# Fitting a nanobody to a Dscam-like protein

The site on this target, a Down syndrome cell adhesion molecule-like protein 1 homolog from Schizophora flies, poses a problem of mixed chemistry. A run of alanines offers a binder little to grip beyond methyl groups and backbone, while charged, polar and aromatic side chains lie close by. A nanobody has to accommodate both kinds of surface at once.

Target sequence: MPRELRCKAKNKAASSEYSAALIVNVPPKITPFDFGDTPTNVEDSVSVMCLIANGDLPIDIEWFFNDYGISSYSGINVVKGGKRNSVLSIDSVQARHAGKYSCRAKNHAAAVNYTTELIVNGTPTS

Starting nanobody: QVQLQESGGGLVQAGDSLRLSCAASGRTSSINTMGWFRQAPGKEREFVAGIDRSGSDTHYADFVKGRFTISRDNVKNTVYLQMNSLKPEDTAVYYCAASNLNYIPFGAGGYDYWGQGTQVTVSS

Predicted starting complex, target first:
């Protein structure tokens, strides 16, 4: 119900009354996502969306591949679709794209993380 | 049911390093997120760093990025805060905190268990 429980102080112009503020900060909530039930073939196209279903704005959304920022990897595109979503796309999946993909959503209240794995058929074991 | 005990505080000079430890005991299976807060005299308790159960997701307050590192050892049920390049403004009581939440709250209200605190004093 209330995203913020707050009694504002009335001492702006003429009021001398003061009441305690109850501030409720709503953390981000990430809608679960995955790359599907079966491994992806090399050259397939894949896309996932990190949707922030709830949480106080502004929300910072970042993507990580195997715990590193996504900008480090060729062939992975990220597009922000508004204040509450970010889409990660790989137009042509290669073996190097196999691994863990994490979306981190952060606002003033919390940092929240959701991780899924991309499995690519024919991925060499390291 | 969960007890947290900090150690490693002390008096150091600006530029020095300290490592804080926080040992958890009791029913530690209920602990997911752990964090460090600090409180200087006359100030509110503020978030310093947090870490999830796996140890791979961490977050730091803006003022500590690059100088402090949080880590945990789930075999020892211990969380650490490595503090490098300490400044006089880092002087505070440092508290360990724990939560059953599966994310990292930045507010003290997100944490159910607290240690008694350890004093860190950084002289110029």
């Amino acid at each position: 119900m209330p995203r913020e429980l707050r009694c504002k102080a009335k001492n702006k112009a003429a009021s001398s009354e003061y009441s305690a503020a109850l501030i409720v900060n709503v953390p981000p909530k990430i809608t679960p996502f995955d790359f599907g039930d079966t491994p992806t073939n090399v050259e397939d196209s894949v896309s996932v969306m990190c949707l922030i279903a709830n949480g106080d704005l502004p929300i910072d959304i970042e993507w990580f591949f195997n715990d590193y920022g996504i900008s480090s990897y060729s062939g992975i595109n990220v597009v922000k679709g508004g204040k509450r979503n970010s889409v990660l796309s790989i137009d042509s999946v290669q073996a190097r794209h196999a691994g863990k993909y994490s979306c981190r959503a952060k606002n003033h209240a919390a940092a929240v993380n959701y991780t899924t794995e991309l499995i690519v058929n024919g991925t060499p074991t390291s | 049911q969960v007890q947290l005990q900090e150690s490693g505080g002390g008096l150091v000079q600006a530029g020095d390093s300290l490592r804080l430890s926080c040992a958890a005991s009791g029913r530690t299976s209920s602990i997911n997120t752990m964090g460090w807060f600090r409180q200087a005299p006359g100030k509110e308790r503020e978030f310093v760093a947090g870490i999830d159960r796996s140890g791979s997701d961490t977050h730091y307050a803006d003022f500590v990025k690059g100088r402090f590192t949080i880590s945990r050892d789930n075999v020892k049920n211990t969380v650490y805060l490595q503090m490098n390049s300490l400044k006089p403004e880092d002087t505070a009581v440092y508290y360990c905190a724990a939560s059953n939440l599966n994310y990292i709250p930045f507010g003290a209200g997100g944490y159910d268990y607290w240690g008694q605190g350890t004093q860190v004093t950084v002289s110029s």

All structures and outcomes here are model predictions, and none comes from an experiment. Residues are numbered sequentially along each chain, not by an antibody scheme.

At the start, the binder's CDR3 covers the alanine run. Its Y103 rests on target P27, A110 and V112, its F106 lies across target K106 and H108 through A111, and its I104 and F106 form backbone hydrogen bonds with target A111 and A109, respectively. In CDR2, binder D57 meets target N113, and binder H59 meets target K106 and A111.

Each mutant is made from, and compared with, the best design so far, called the reference. Changes always refer to binder residues.

## Y103R and F106M

Y103R with F106M on the target: probable impairment. The changes replace the rings covering the target's alanine run with a charged chain and a flexible thioether, and the model can no longer place the binder reliably. Flat rings may suit this shallow surface better, though either change could be responsible.

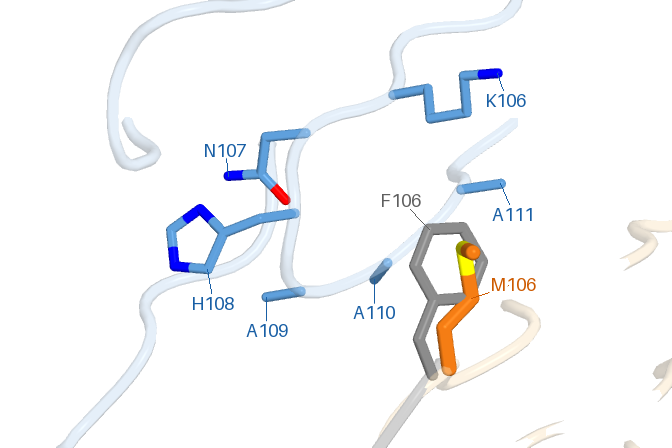
F106M, laid onto the earlier pose near target K106 and H108 through A111, with the old side chain gray, the new one orange and target residues blue. Here and below, any dashes link polar atoms that lie close in one sampled model; the text counts only contacts that most of the models share.

## Y103F and P105G

Introduce Y103F and P105G, and what you get is a predicted decline in binding. Binder position 103 keeps its ring but loses its hydroxyl, while P105, which only grazes target A109 and A110, becomes flexible glycine. No dependable pose emerges. A looser CDR3 is one possible cause, and the missing hydroxyl another.

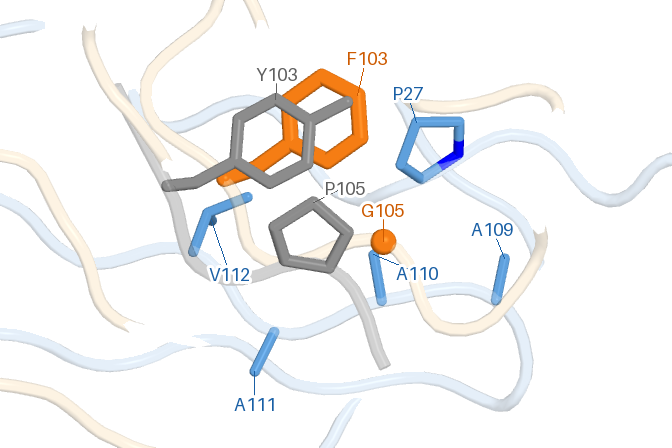
Y103F and P105G with target P27 and A109 through V112.

## D57S and F106Y

When it comes to D57S with F106Y, predicted binding gets worse. Serine removes the negative charge beside target N113, and tyrosine adds a hydroxyl to the ring lying over the alanines, where it might be costly to bury. The binding geometry becomes uncertain, and the two effects cannot be separated.

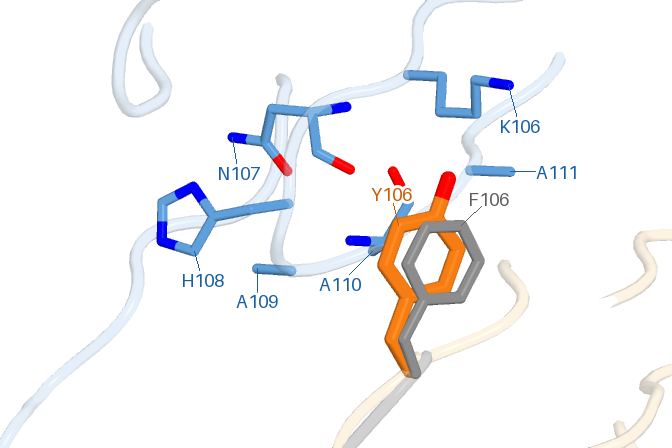
F106Y, laid onto the earlier pose near target K106 and H108 through A111.

## S56W

According to the prediction, S56W makes the binder better at holding the target. The serine in CDR2 only brushes target D67, whereas tryptophan settles against target F64, D67, S102 and N113 as the pose shifts. Its broad indole probably covers surface that serine cannot reach, including an aromatic partner in F64. This mutant becomes the reference.

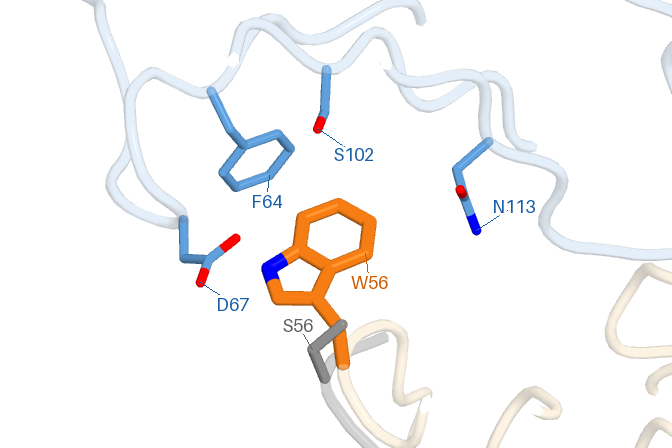
S56W with target F64, D67, S102 and N113.

## H59F and G107R

Under the H59F and G107R variant, interaction with the target is expected to be disfavored. In the reference, binder H59 rests on target K106, and binder G107 makes glancing contact with target A109. One position loses a polar ring, the other gains bulk and charge, and no clear pose remains to show which matters.

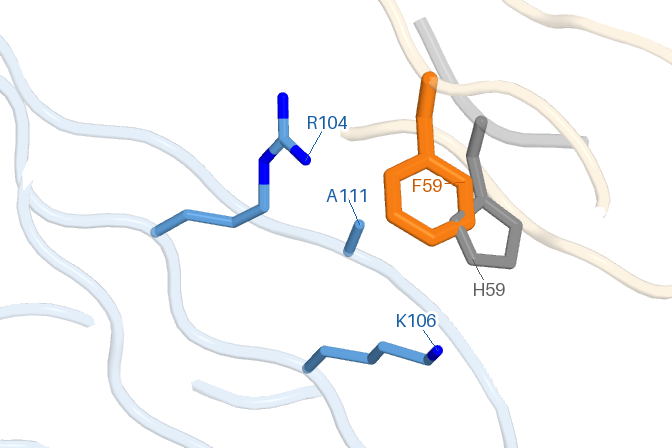
H59F with target R104, K106 and A111.

## T58R

T58R on the target: probably a wash. Although the pose shifts, arginine merely skims target R104, just as threonine does. This CDR2 side chain seems too peripheral for the added charge to matter, and the reference keeps T58.

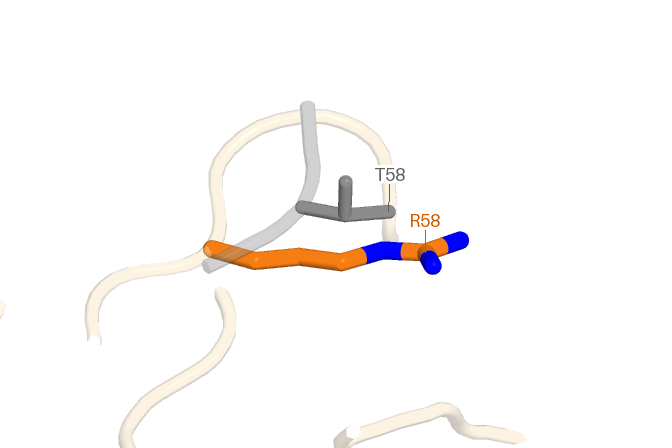
T58R, with no target residue close enough to be drawn.

## H59F

Introduce H59F alone, and the model predicts a decline in binding. Histidine's contact with target K106 gives way to an unresolved pose. In this background, then, H59F is enough to do harm, so the earlier result with G107R need not reflect on the arginine.

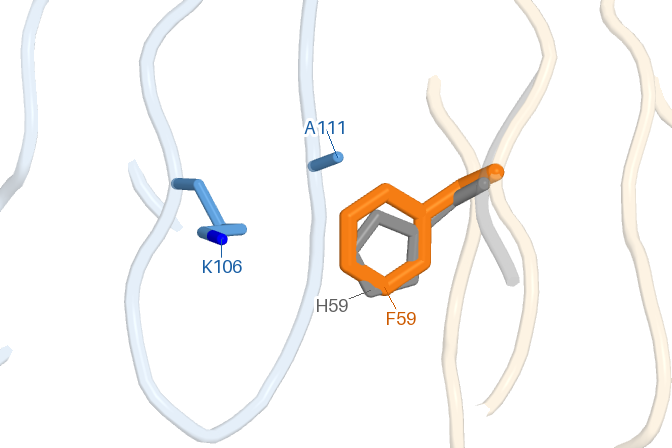
H59F with target K106 and A111.

## D52S and F106W

As for D52S with F106W, predicted binding gets much worse. Serine replaces a CDR2 aspartate at the fringe of target N113, and tryptophan enlarges the ring over the alanine run. The model finds no convincing placement. The indole may be too large here, but the lost carboxylate could also contribute.

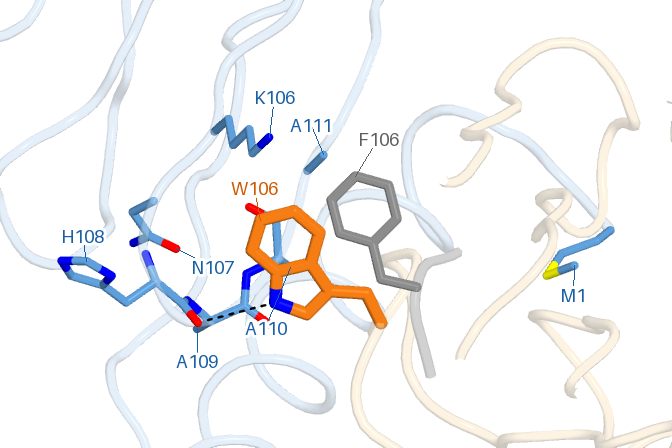
F106W with target M1 and K106 through A111.

## P105A and G107R

According to the prediction, P105A and G107R make the binder far better at holding the target. Yet binder A105 still only grazes target A109 and A110, and binder R107 only grazes target A109.

The gains appear in CDR2 as the pose shifts: binder D52 forms a hydrogen bond with target N113, and binder H59 now leans on target R104 and A111. Replacing proline and glycine alters the shapes a backbone can adopt, so CDR3 may be reseating the whole nanobody. Neither change can be credited alone, and both join S56W in the reference.

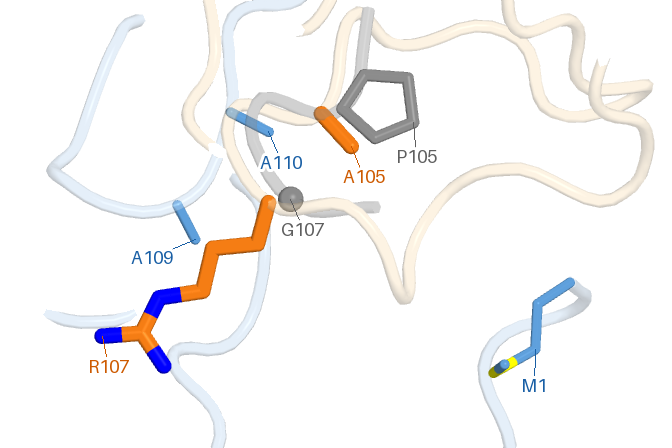
P105A and G107R with target M1, A109 and A110.

## Y111D

Under the Y111D variant, interaction with the target is expected to be strongly disfavored. Binder Y111 has no lasting contact with the target, yet with aspartate the pose becomes unreliable. The contacts do not explain this; perhaps the tyrosine supports the shape of CDR3.

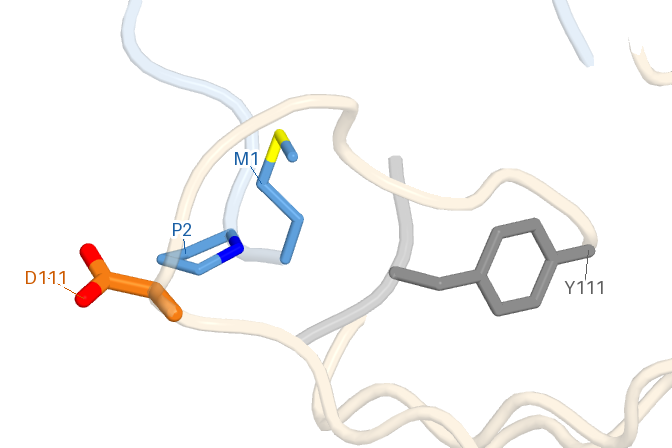
Y111D, laid onto the earlier pose near target M1 and P2.

## W56D, I104V and F106L

W56D, I104V and F106L on the target: probable severe impairment. Aspartate replaces the indole on the target's F64 patch and may repel target D67. Leucine removes the ring over the alanines, while valine trims a residue that binds target A111 through its backbone. No credible pose survives. The lost rings are plausible causes, though neither is isolated.

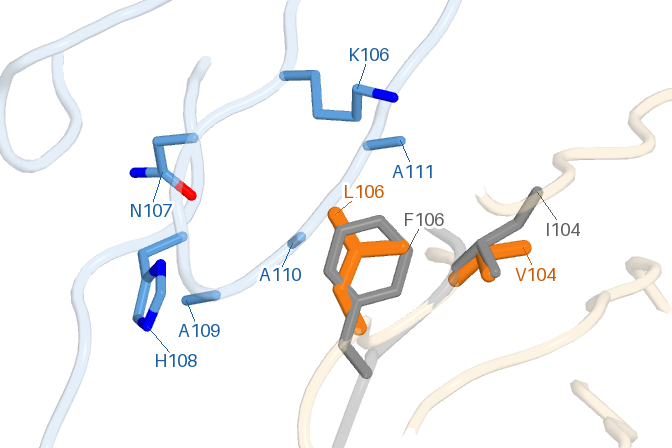
F106L and I104V with target K106 through A111.

## D57G and I104V

Introduce D57G and I104V, and the expected result is weaker binding. In the reference, binder D57 has a salt bridge with target R104 and a hydrogen bond with target N113. Glycine gives up both, leaving only a faint touch on N113. The pose shifts, and binder D52 also loses its bond to that asparagine.

Binder V104 keeps the backbone bond to target A111, which points to the missing carboxylate as the likelier cause.

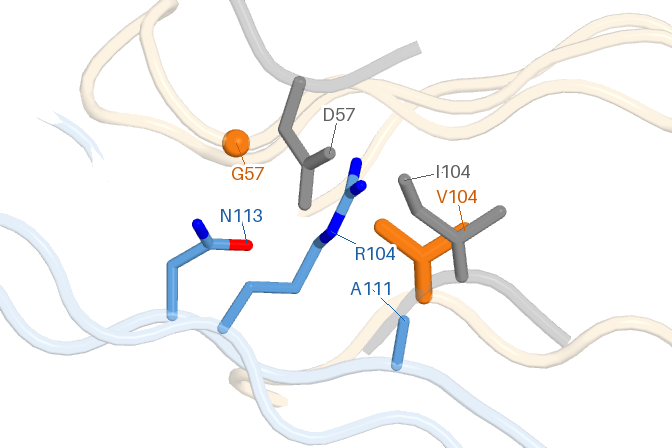
D57G and I104V with target R104, A111 and N113.

## T58Q and D112L

When it comes to T58Q with D112L, predicted binding gets worse. Binder position 58 still just skims target R104, and binder position 112 in CDR3 makes no steady contact before or after. As the pose moves, binder H59 gains a hydrogen bond to target R104, but binder D52 loses its bond to target N113. That exchange may be a poor one.

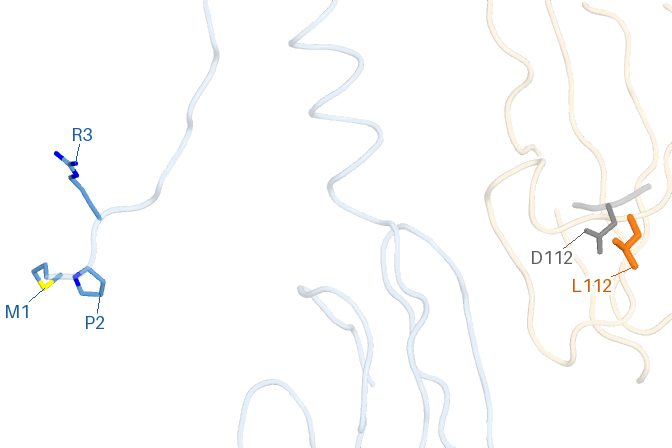
D112L with target M1, P2 and R3.

## F106E and Y113A

According to the prediction, F106E and Y113A make the binder far worse at holding the target, and the model cannot settle on a pose. Glutamate might seem a match for target K106, but it also puts a charge where phenylalanine covers the target's nonpolar A109 through A111. Binder Y113 has no stable target contact, so any effect of losing it is probably indirect.

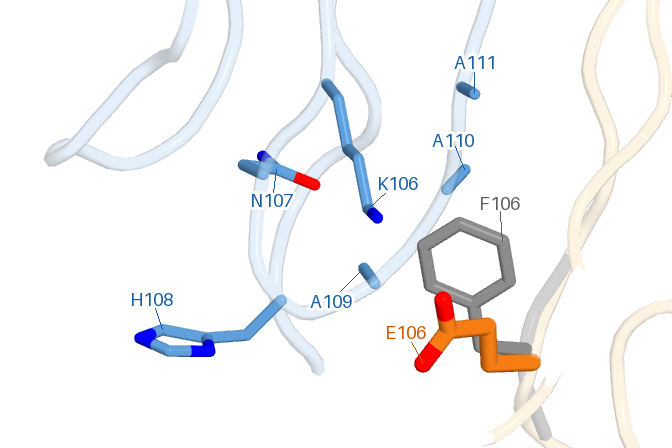
F106E, laid onto the earlier pose near target K106 and H108 through A111.

## H59F, L101K and I104V

Under the H59F, L101K and I104V variant, interaction with the target is expected to be favored. The pose shifts, and binder F59 retains histidine's contacts with target R104 and A111 while adding K106. Binder V104 preserves the backbone bond to target A111, and position 101 in CDR3 forms no steady contact as leucine or lysine.

A phenyl ring can lie along the hydrocarbon stems of arginine and lysine, but H59F alone was predicted to hurt earlier. Its fit here may depend on the pose that follows P105A and G107R, or on its two companion changes. All three changes are carried forward.

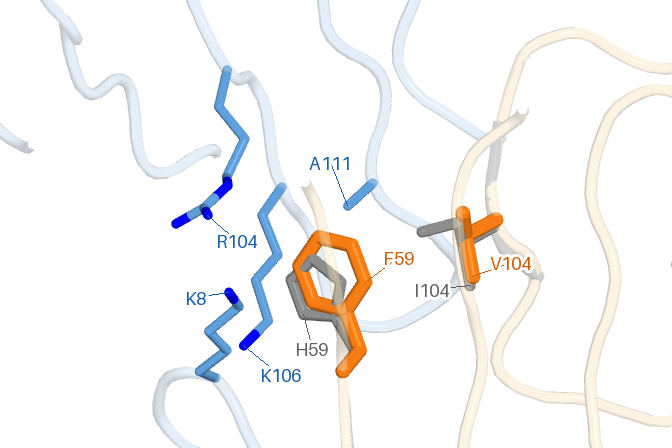
H59F and I104V, with the old binder laid onto the new pose, near target K8, R104, K106 and A111.

## What this target wants from a binder

The best design overall carries S56W, H59F, L101K, I104V, P105A and G107R. It is predicted to bind far better than the start, with a confidently modeled interface.

Final nanobody: QVQLQESGGGLVQAGDSLRLSCAASGRTSSINTMGWFRQAPGKEREFVAGIDRSGWDTFYADFVKGRFTISRDNVKNTVYLQMNSLKPEDTAVYYCAASNKNYVAFRAGGYDYWGQGTQVTVSS

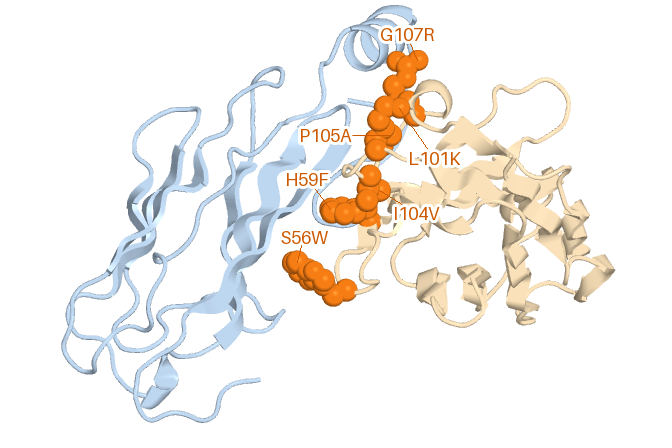
The final complex, with the target pale blue, the binder pale orange and side chains that differ from the start as orange spheres.

In CDR2, the predictions favor a large aromatic at binder position 56 against the target's F64 patch. They also favor aspartates at binder positions 52 and 57, both bonding to target N113 and the latter pairing with target R104. Phenylalanine at binder position 59 can cover target R104, K106 and A111, but only in a suitable background.

In CDR3, they favor keeping Y103 and F106 over the target's alanine run, although every replacement of these rings came with other changes. Binder positions 104 and 106 supply backbone bonds to target A111 and A109, and either isoleucine or valine at 104 allows this. Binder A105 and R107 are favored as a pair, apparently for their effect on the pose.

The predictions argue against stripping the CDR2 carboxylates, exchanging the CDR3 rings for charged side chains, and assuming that a residue such as binder Y111 is free to change because it makes no steady contact with the target.